A binder for this site must cover exposed nonpolar and aromatic side chains while accommodating the acidic and basic residues that lie among them. The largely helical surface belongs to a WXG100 family type VII secretion target from Aeromicrobium.

Target sequence: MTPEDAEDKTEPNLFRSTLQSAKSTVTTCGDNVYSGYGSPLDAIANPLANGGWVCKEADTWIAEMKDQCTGITEAFDDAVTAIQTRIGTEPDKVPENDWRGNSWPRQWRVQNMY

The starting design is a three-helix minibinder of 63 residues: QSDKEIVNEYADIAEEQIKKSKKLSDEEKKKYLRMAKLARFFAKIGGDYDTAFAILAIVFQSA

A model of the two together, with the target as the first chain:
């Protein structure tokens, strides 16, 4: 085994790439929910209840978030902040077979089920 | 097992770990519990399992 083999055994951090996409998605979702429905807090409660999300599971989610309604914009903001913080600490490349690499999210799912 | 069921199962596990955590403040617990609910939303309503799993991975490592 050569030093070159040890150094060349890396792969792209696909978890980090997913975090970048997730940041955009969560940001857009929060902006759409916030900006389209009046005040930040009231808009969340009303638009979800008024049928932008037509199903029983959406109604349940709305009800649960209403129990924490002063925190609805916090939920989106907290997620964006946490995602951005994690992006900032993740390397571009990871060792081969790292759970963040080519096996993401399959390896992560398996290791966290048990 | 569907991705929706897996997200719900992992969110359940994460929520239990958050509630029992001794290193998280009460405010941090509330934050991560809200994040777990958001992951369920992306899976159930959005069908965006990549976003859901990314959020849960952060929550699991924080708890």
């Amino acid at each position: 085994m050569t030093p070159e083999d040890a150094e060349d055994k890396t792969e792209p951090n696909l978890f980090r790439s997913t975090l970048q996409s997730a940041k955009s998605t969560v940001t857009t979702c929060g902006d759409n929910v916030y900006s389209g429905y009046g005040s930040p807090l009231d808009a969340i409660a009303n638009p979800l209840a008024n049928g932008g999300w037509v199903c029983k599971e959406a109604d349940t989610w709305i009800a649960e978030m209403k129990d924490q309604c002063t925190g609805i914009t916090e939920a989106f903001d907290d997620a964006v902040t946490a995602i951005q913080t994690r992006i900032g600490t993740e390397p571009d490349k990871v060792p081969e077979n790292d759970w963040r690499g080519n096996s993401w999210p399959r390896q992560w799912r398996v290791q966290n089920m048990y | 097992q569907s991705d929706k069921e897996i997200v719900n199962e992992y969110a359940d596990i994460a929520e239990e770990q958050i509630k029992k955590s001794k290193k998280l403040s009460d405010e941090e617990k509330k934050k991560y519990l809200r994040m777990a609910k958001l992951a369920r939303f992306f899976a159930k309503i959005g069908g965006d399992y990549d976003t859901a799993f990314a959020i849960l991975a952060i929550v699991f490592q924080s708890a």

All structures and binding outcomes here are computed predictions, not measurements. Each mutant is built from and compared with the parent, the best design so far. Residues belong to the binder unless marked as the target's.

## Mutant 1: I13L and F42L

For I13L with F42L, the model expects binding to hold. On helix 2, F42 rests against target T25, V26 and C29, whereas the smaller leucine only grazes the first two. L13 on helix 1 comes just within reach of target N112. The ring at position 42 appears dispensable in this pairing, and the starting design remains the parent.

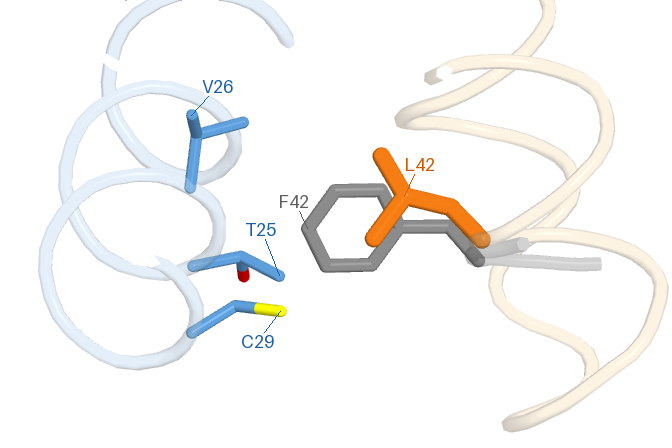
F42L beside target T25, V26 and C29, with the old side chain gray, the new one orange and target residues blue. Here and below, any dashes link polar atoms that lie close in one sampled model; a bond that most other predictions lack is treated as absent in the text.

## Mutant 2: Y10F and Q17K

Per the model, binding after Y10F and Q17K moves upward, and this mutant becomes the parent. On helix 1, Y10 lies against target W108, R109 and M113 and hydrogen-bonds to the arginine's backbone. Phenylalanine gives up that bond, keeps the packing and adds target N112. Nearby, I6 gains contact with target R109, and F60 with target N112. Removing the hydroxyl may let the ring settle better, although K17, which has no lasting target contact, could also contribute.

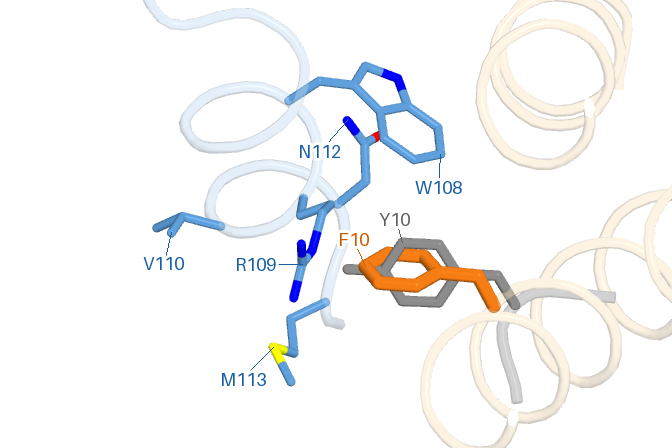
Y10F with target W108, R109, N112 and M113.

## Mutant 3: R34K and A63L

Following R34K and A63L, the binder is predicted to bind about as strongly as before, so neither change is kept. R34 on helix 2 forms salt bridges with target E74 and D78. Lysine retains the charge but only brushes target E74 and A75, and the terminal L63 finds no steady partner. The bridges seem to contribute little net binding, as is common near solvent.

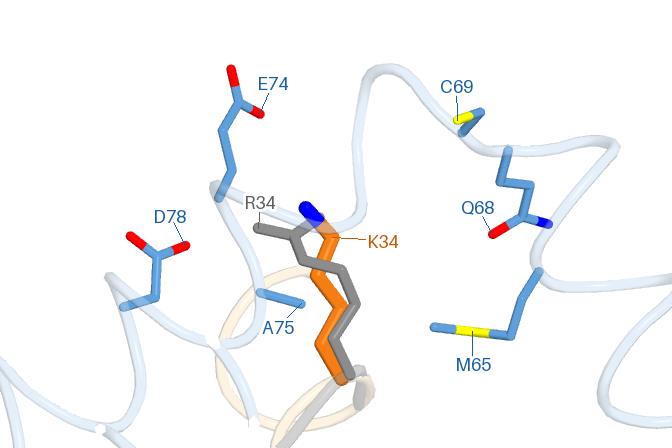
R34K with target E74, A75 and D78.

## Mutant 4: L38Y and I45W

For L38Y with I45W, the model expects binding to fall sharply, and the parent stands. Both changes enlarge helix 2 side chains. Position 38 keeps target F76 but trades target W61 for I72, A75 and A79, while position 45 moves from target E57 and A58 onto W61. K37 loses its backbone hydrogen bond to that tryptophan. The added bulk may displace the helix, but neither change can be blamed alone.

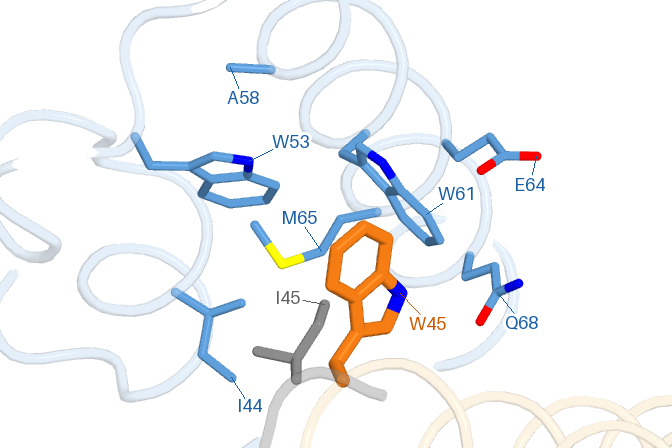
I45W with target W53, A58 and W61.

## Mutant 5: F41I and I58W

Modelled binding after F41I and I58W moves far downward, and both are discarded. I58 on helix 3 nestles among target L19, A82, I83 and R86. Tryptophan loses the leucine and isoleucine contacts, suggesting that it is too large to sit as deeply. Position 41 also loses target C29, I44 and F76 as it shifts toward target W53 and A58, so either change could be responsible.

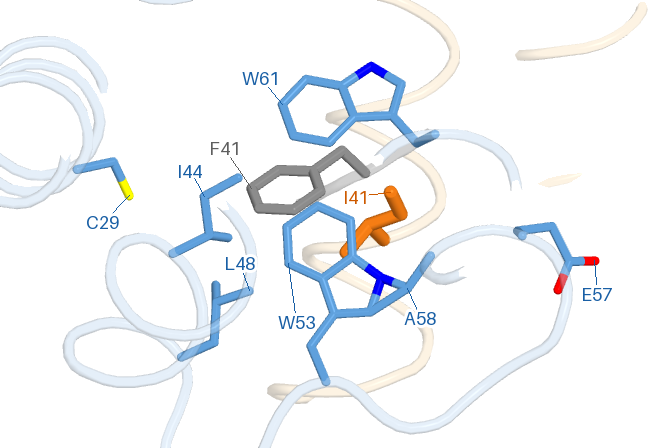
F41I with target C29, W53, A58 and W61.

## Mutant 6: R34L and A57Y

Following R34L and A57Y, predicted binding is much weaker, and the parent is retained. The methyl group of A57 on helix 3 fits against target F15, W104 and W108. Tyrosine reaches target R86 and W99 but loses W104, and F10 parts from target R109 and N112. Crowding at this aromatic cluster is a plausible cause, though L34 also forfeits the arginine's salt bridges.

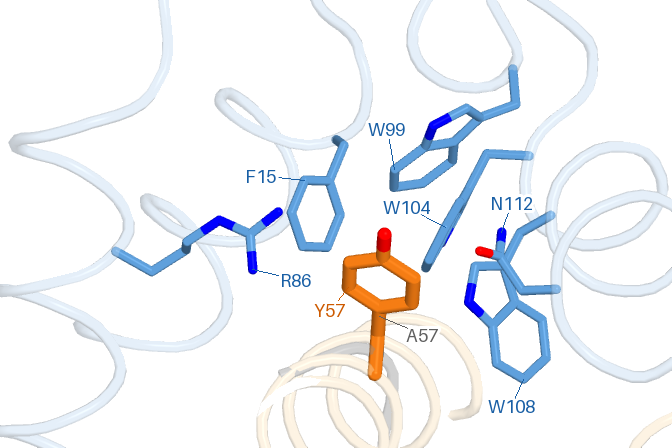
A57Y with target F15, R86, W99, W104 and W108.

## Mutant 7: L38E and F53Y

For L38E with F53Y, the model expects binding to hold, leaving the parent in place. On helix 3, Y53 keeps target W104 and R109, exchanges target W108 for P105, and hydrogen-bonds to the arginine. E38 lies along target A75 and F76, where leucine meets target W61 and F76. Tolerance of a charge suggests that position 38 need not be fully buried.

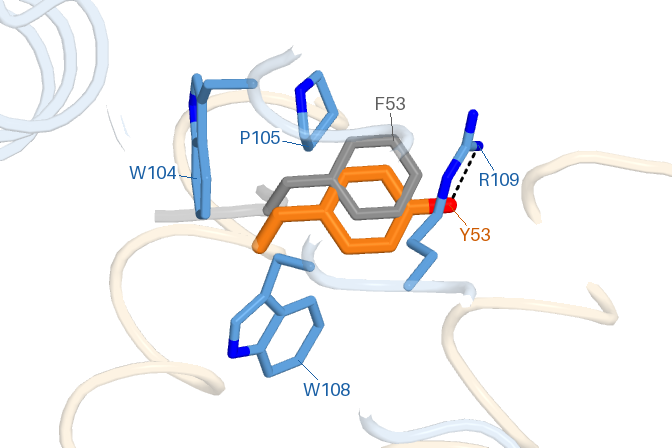
F53Y with target W104, P105, W108 and R109.

## Mutant 8: I55L and A57Y

Per the model, binding after I55L and A57Y moves downward, and the pair is dropped. L55 on helix 3 sits more firmly against target I83 than isoleucine does, while Y57 again exchanges target W104 for R86 and W99. A second loss with a different partner change strengthens the inference that tyrosine fits position 57 poorly.

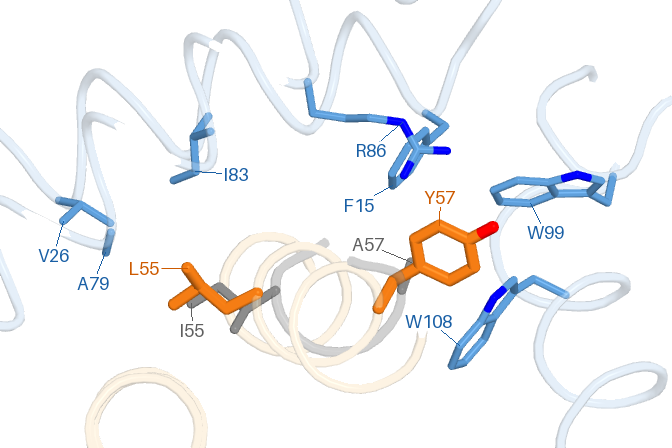
A57Y and I55L with target F15, I83, R86, W99 and W108.

## Mutant 9: D48H and A54H

Following D48H and A54H, the binder is expected to bind about as strongly as the parent, which is kept. H48 in the loop draws closer to target T25. On helix 3, H54 turns alanine's glancing contacts with target F15, T18, L19, A22 and W104 into close packing, with hydrogen bonds to target T18 and W104. The cost of burying a polar ring may offset these additions.

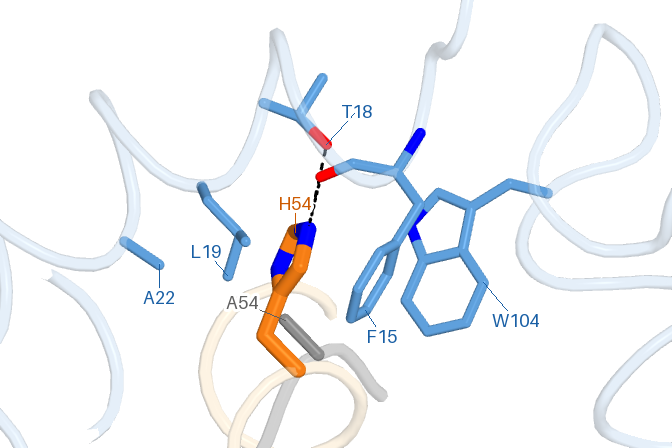
A54H with target F15, T18, L19, A22 and W104.

## Mutant 10: T51F and I55F

For T51F with I55F, the model expects binding to fall steeply, and neither is carried forward. T51 rests on target A22, whereas F51 also spreads over target T18, S21 and T25. F55 replaces light contacts with packing against target A22 and I83. Two new rings on adjacent turns of helix 3, both meeting the same alanine, may prop the binder away from its preferred position.

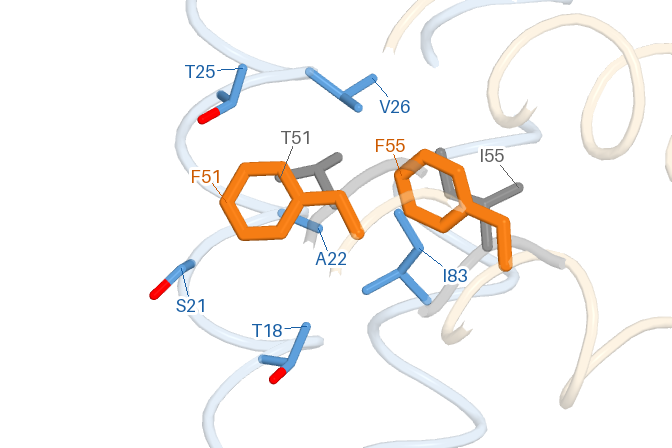
T51F and I55F with target T18, S21, A22, T25 and I83.

## Mutant 11: L38S and D48H

Computed binding after L38S and D48H moves neither up nor down, so the parent stays. Serine gives up leucine's contacts with target W61 and F76 and meets only target A75, while H48 again leans on target T25. As with glutamate, the result suggests that position 38 does not require a hydrophobic side chain.

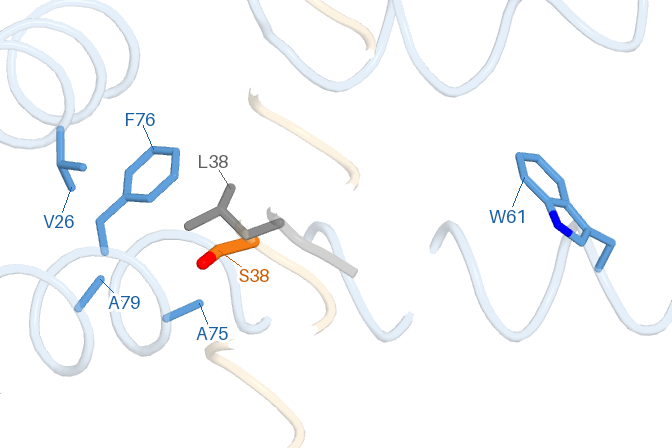
L38S with target W61, A75 and F76.

## Mutant 12: R34A and F60S

Following R34A and F60S, predicted binding is about as strong as before, and the parent is unchanged. Alanine removes the salt bridges to target E74 and D78, and serine removes the helix 3 ring that covers target W108 and N112. Neither set of interactions appears essential, something the contacts alone would not reveal.

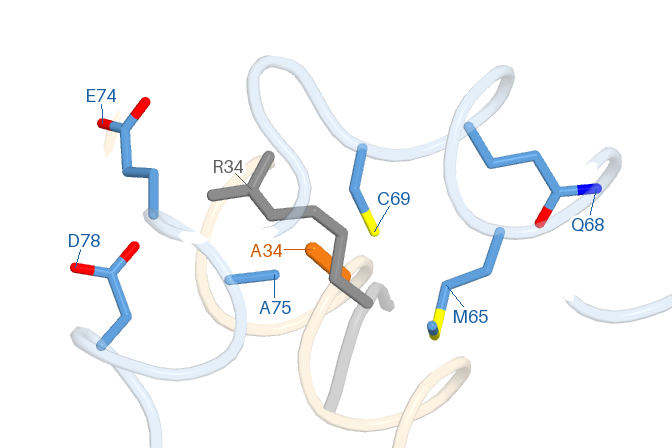
R34A with target M65, C69, E74 and D78.

## Mutant 13: F42R and A57L

For F42R with A57L, the model expects a large fall in binding, and both are rejected. F42 contacts target T25, V26, C29 and F76, but arginine keeps only the threonine and brings a charge to a mostly nonpolar patch. L57, like tyrosine, loses target W104 and reaches W99. This fits a size limit at position 57, although the two effects cannot be separated.

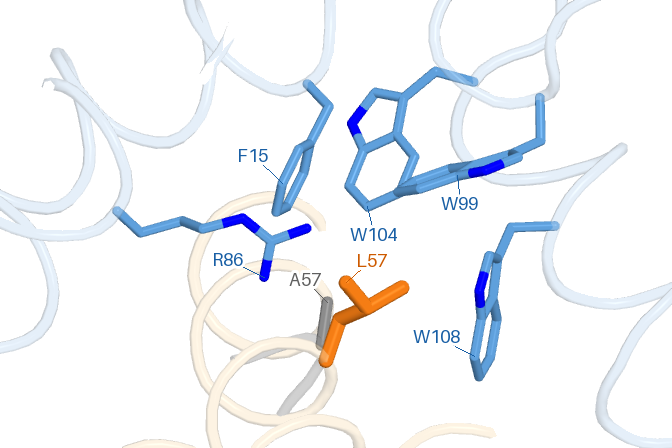
A57L with target F15, W99, W104 and W108.

## Mutant 14: K31S and A39V

Per the model, binding after K31S and A39V moves upward, making this mutant the parent. On helix 2, K31 lies against target D78 without a salt bridge. The shorter serine forms a hydrogen bond to that aspartate, and M35 now contacts it too. V39 has no persistent target contact but might improve the binder's internal packing. The gain could come from either change or both.

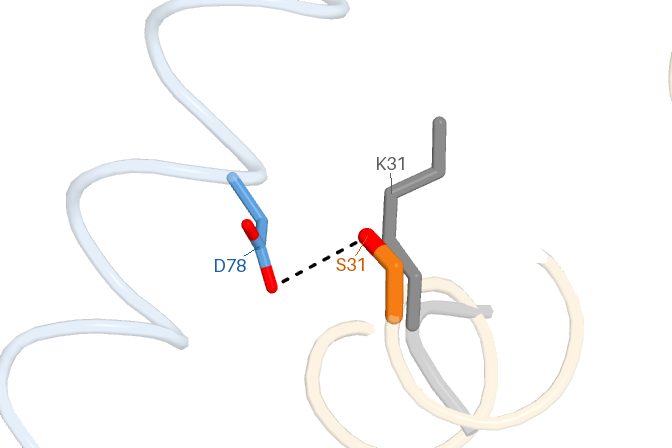
K31S with target D78.

## Mutant 15: I18V and F53Y

Following I18V and F53Y, the binder is predicted to bind about as strongly as its new parent, and neither change is adopted. Position 18 on helix 1 stays off the interface. Y53 adds target P105 and W108 to phenylalanine's contacts with target W104 and R109, while I6 loses target R109. The hydroxyl seems tolerated without being useful.

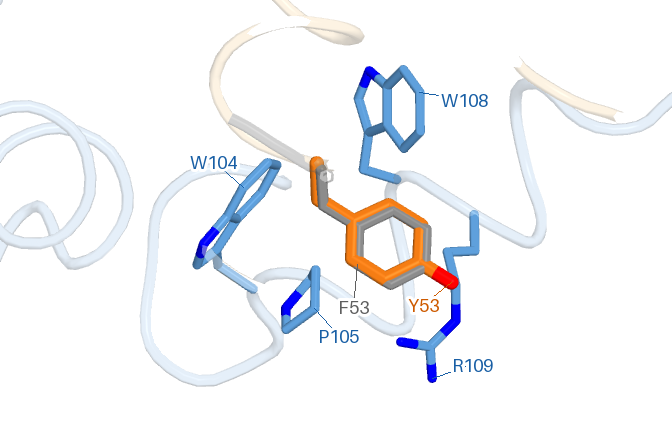
F53Y beside target W104, P105, W108 and R109.

## Mutant 16: I13M and I45F

For I13M with I45F, the model expects binding to hold, and the parent remains. I45 has no steady target contact in this parent, whereas phenylalanine reaches target I44, W61 and M65. M13, like isoleucine, only skims target N112 and M113, now along with Y114. The contacts do not explain why the added packing brings no benefit.

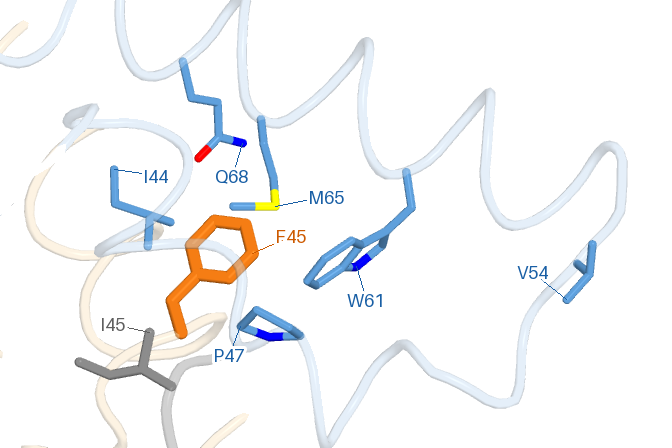
I45F with target I44, W61 and M65.

## Mutant 17: K37S and F53Y

Modelled binding after K37S and F53Y stays level with the parent, which is retained. K37 on helix 2 rests against target Q68, while serine instead hydrogen-bonds to target W61 and meets M65. Y53 again adds target P105 and W108. Tyrosine has now appeared in three neutral pairs, suggesting that either ring serves at position 53.

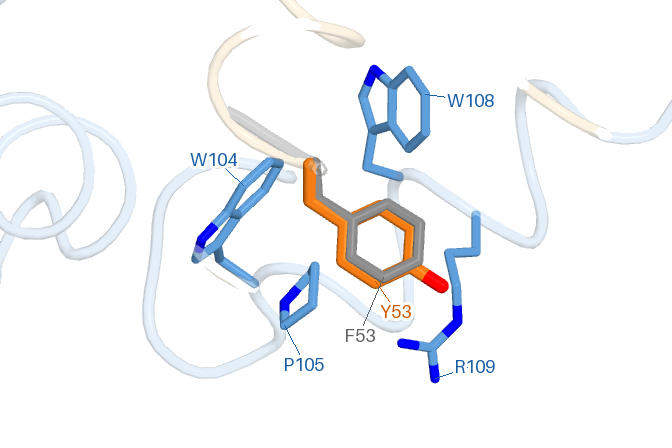
F53Y among target W104, P105, W108 and R109.

## Mutant 18: M35L and L38P

Following M35L and L38P, the binder is predicted to bind more weakly, and the pair is set aside. L35 keeps target D78 and A79 but loses A82. P38 retains target A75 and F76 and adds A79, while S31 loses its hydrogen bond to target D78. Since position 38 accepts glutamate and serine, distortion of helix 2 by proline is a reasonable inference, though the loss of methionine may also matter.

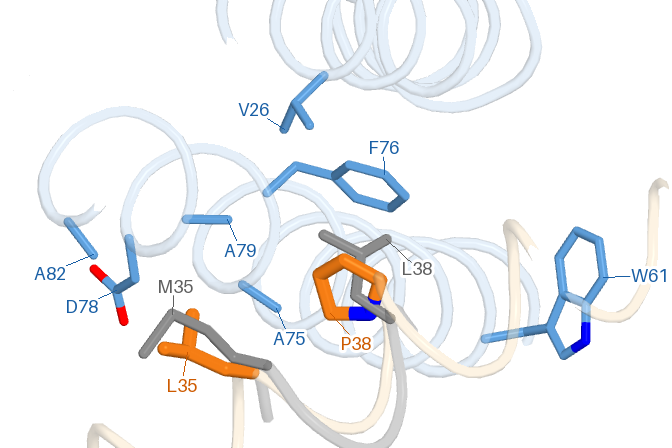
M35L and L38P with target A75, F76, D78, A79 and A82.

## Mutant 19: E9D and F41W

For E9D with F41W, the model expects binding to hold, and the parent stands. Position 9 on helix 1 only grazes target M113 with either acid. W41 exchanges phenylalanine's contact with target C29 for target W61 and F76, apparently an even trade between nonpolar surfaces.

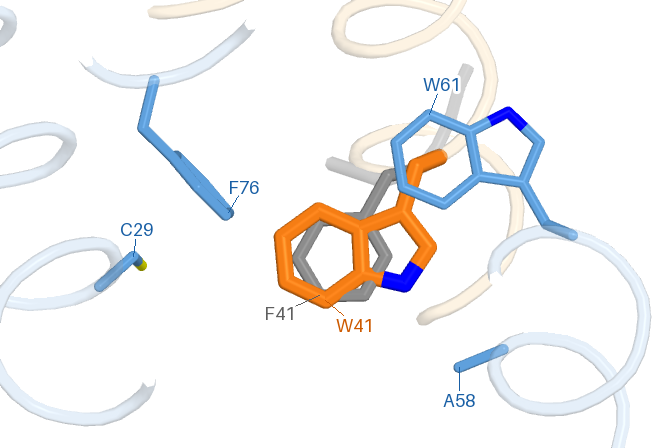
F41W with target C29, A58, W61 and F76.

## The resulting design

The best design is mutant 14, which carries Y10F, Q17K, K31S and A39V. It is predicted to bind far better than the starting design, and its interface is modelled with confidence.

Final sequence: QSDKEIVNEFADIAEEKIKKSKKLSDEEKKSYLRMAKLVRFFAKIGGDYDTAFAILAIVFQSA

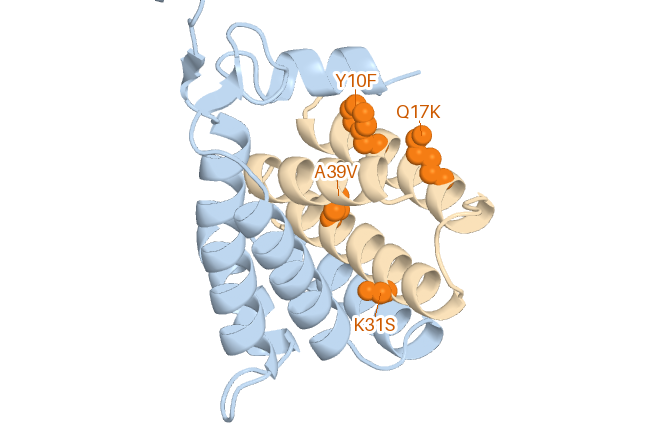
The final complex, with the target pale blue, the binder pale orange and side chains that differ from the start as orange spheres.

The predictions favor a mostly hydrophobic face with side chains matched to the available space. On helix 3, this means a small A57 against target F15, W104 and W108, an aliphatic I58 among target L19, A82, I83 and R86, and phenylalanine or tyrosine at position 53 beside target W104 and R109. Helix 1 places F10 against target W108, R109, N112 and M113. Helix 2 offers a short hydrogen-bond donor, S31, to target D78, lays M35 over target A79 and A82, and covers the patch around target V26 and C29 with an aromatic residue at 41 and a nonpolar one at 42. Because the changes come in pairs, these preferences remain inferences, and K17 and V39 may share the credit.

The predictions disfavor pairs that enlarge position 57, combine tryptophan at 58 with isoleucine at 41, or put rings at both 51 and 55 or both 38 and 45. Arginine at 42 and proline within helix 2 also accompany losses. The salt bridges of R34 and the ring of F60 appear dispensable, and extra contacts alone are no reliable route to stronger predicted binding.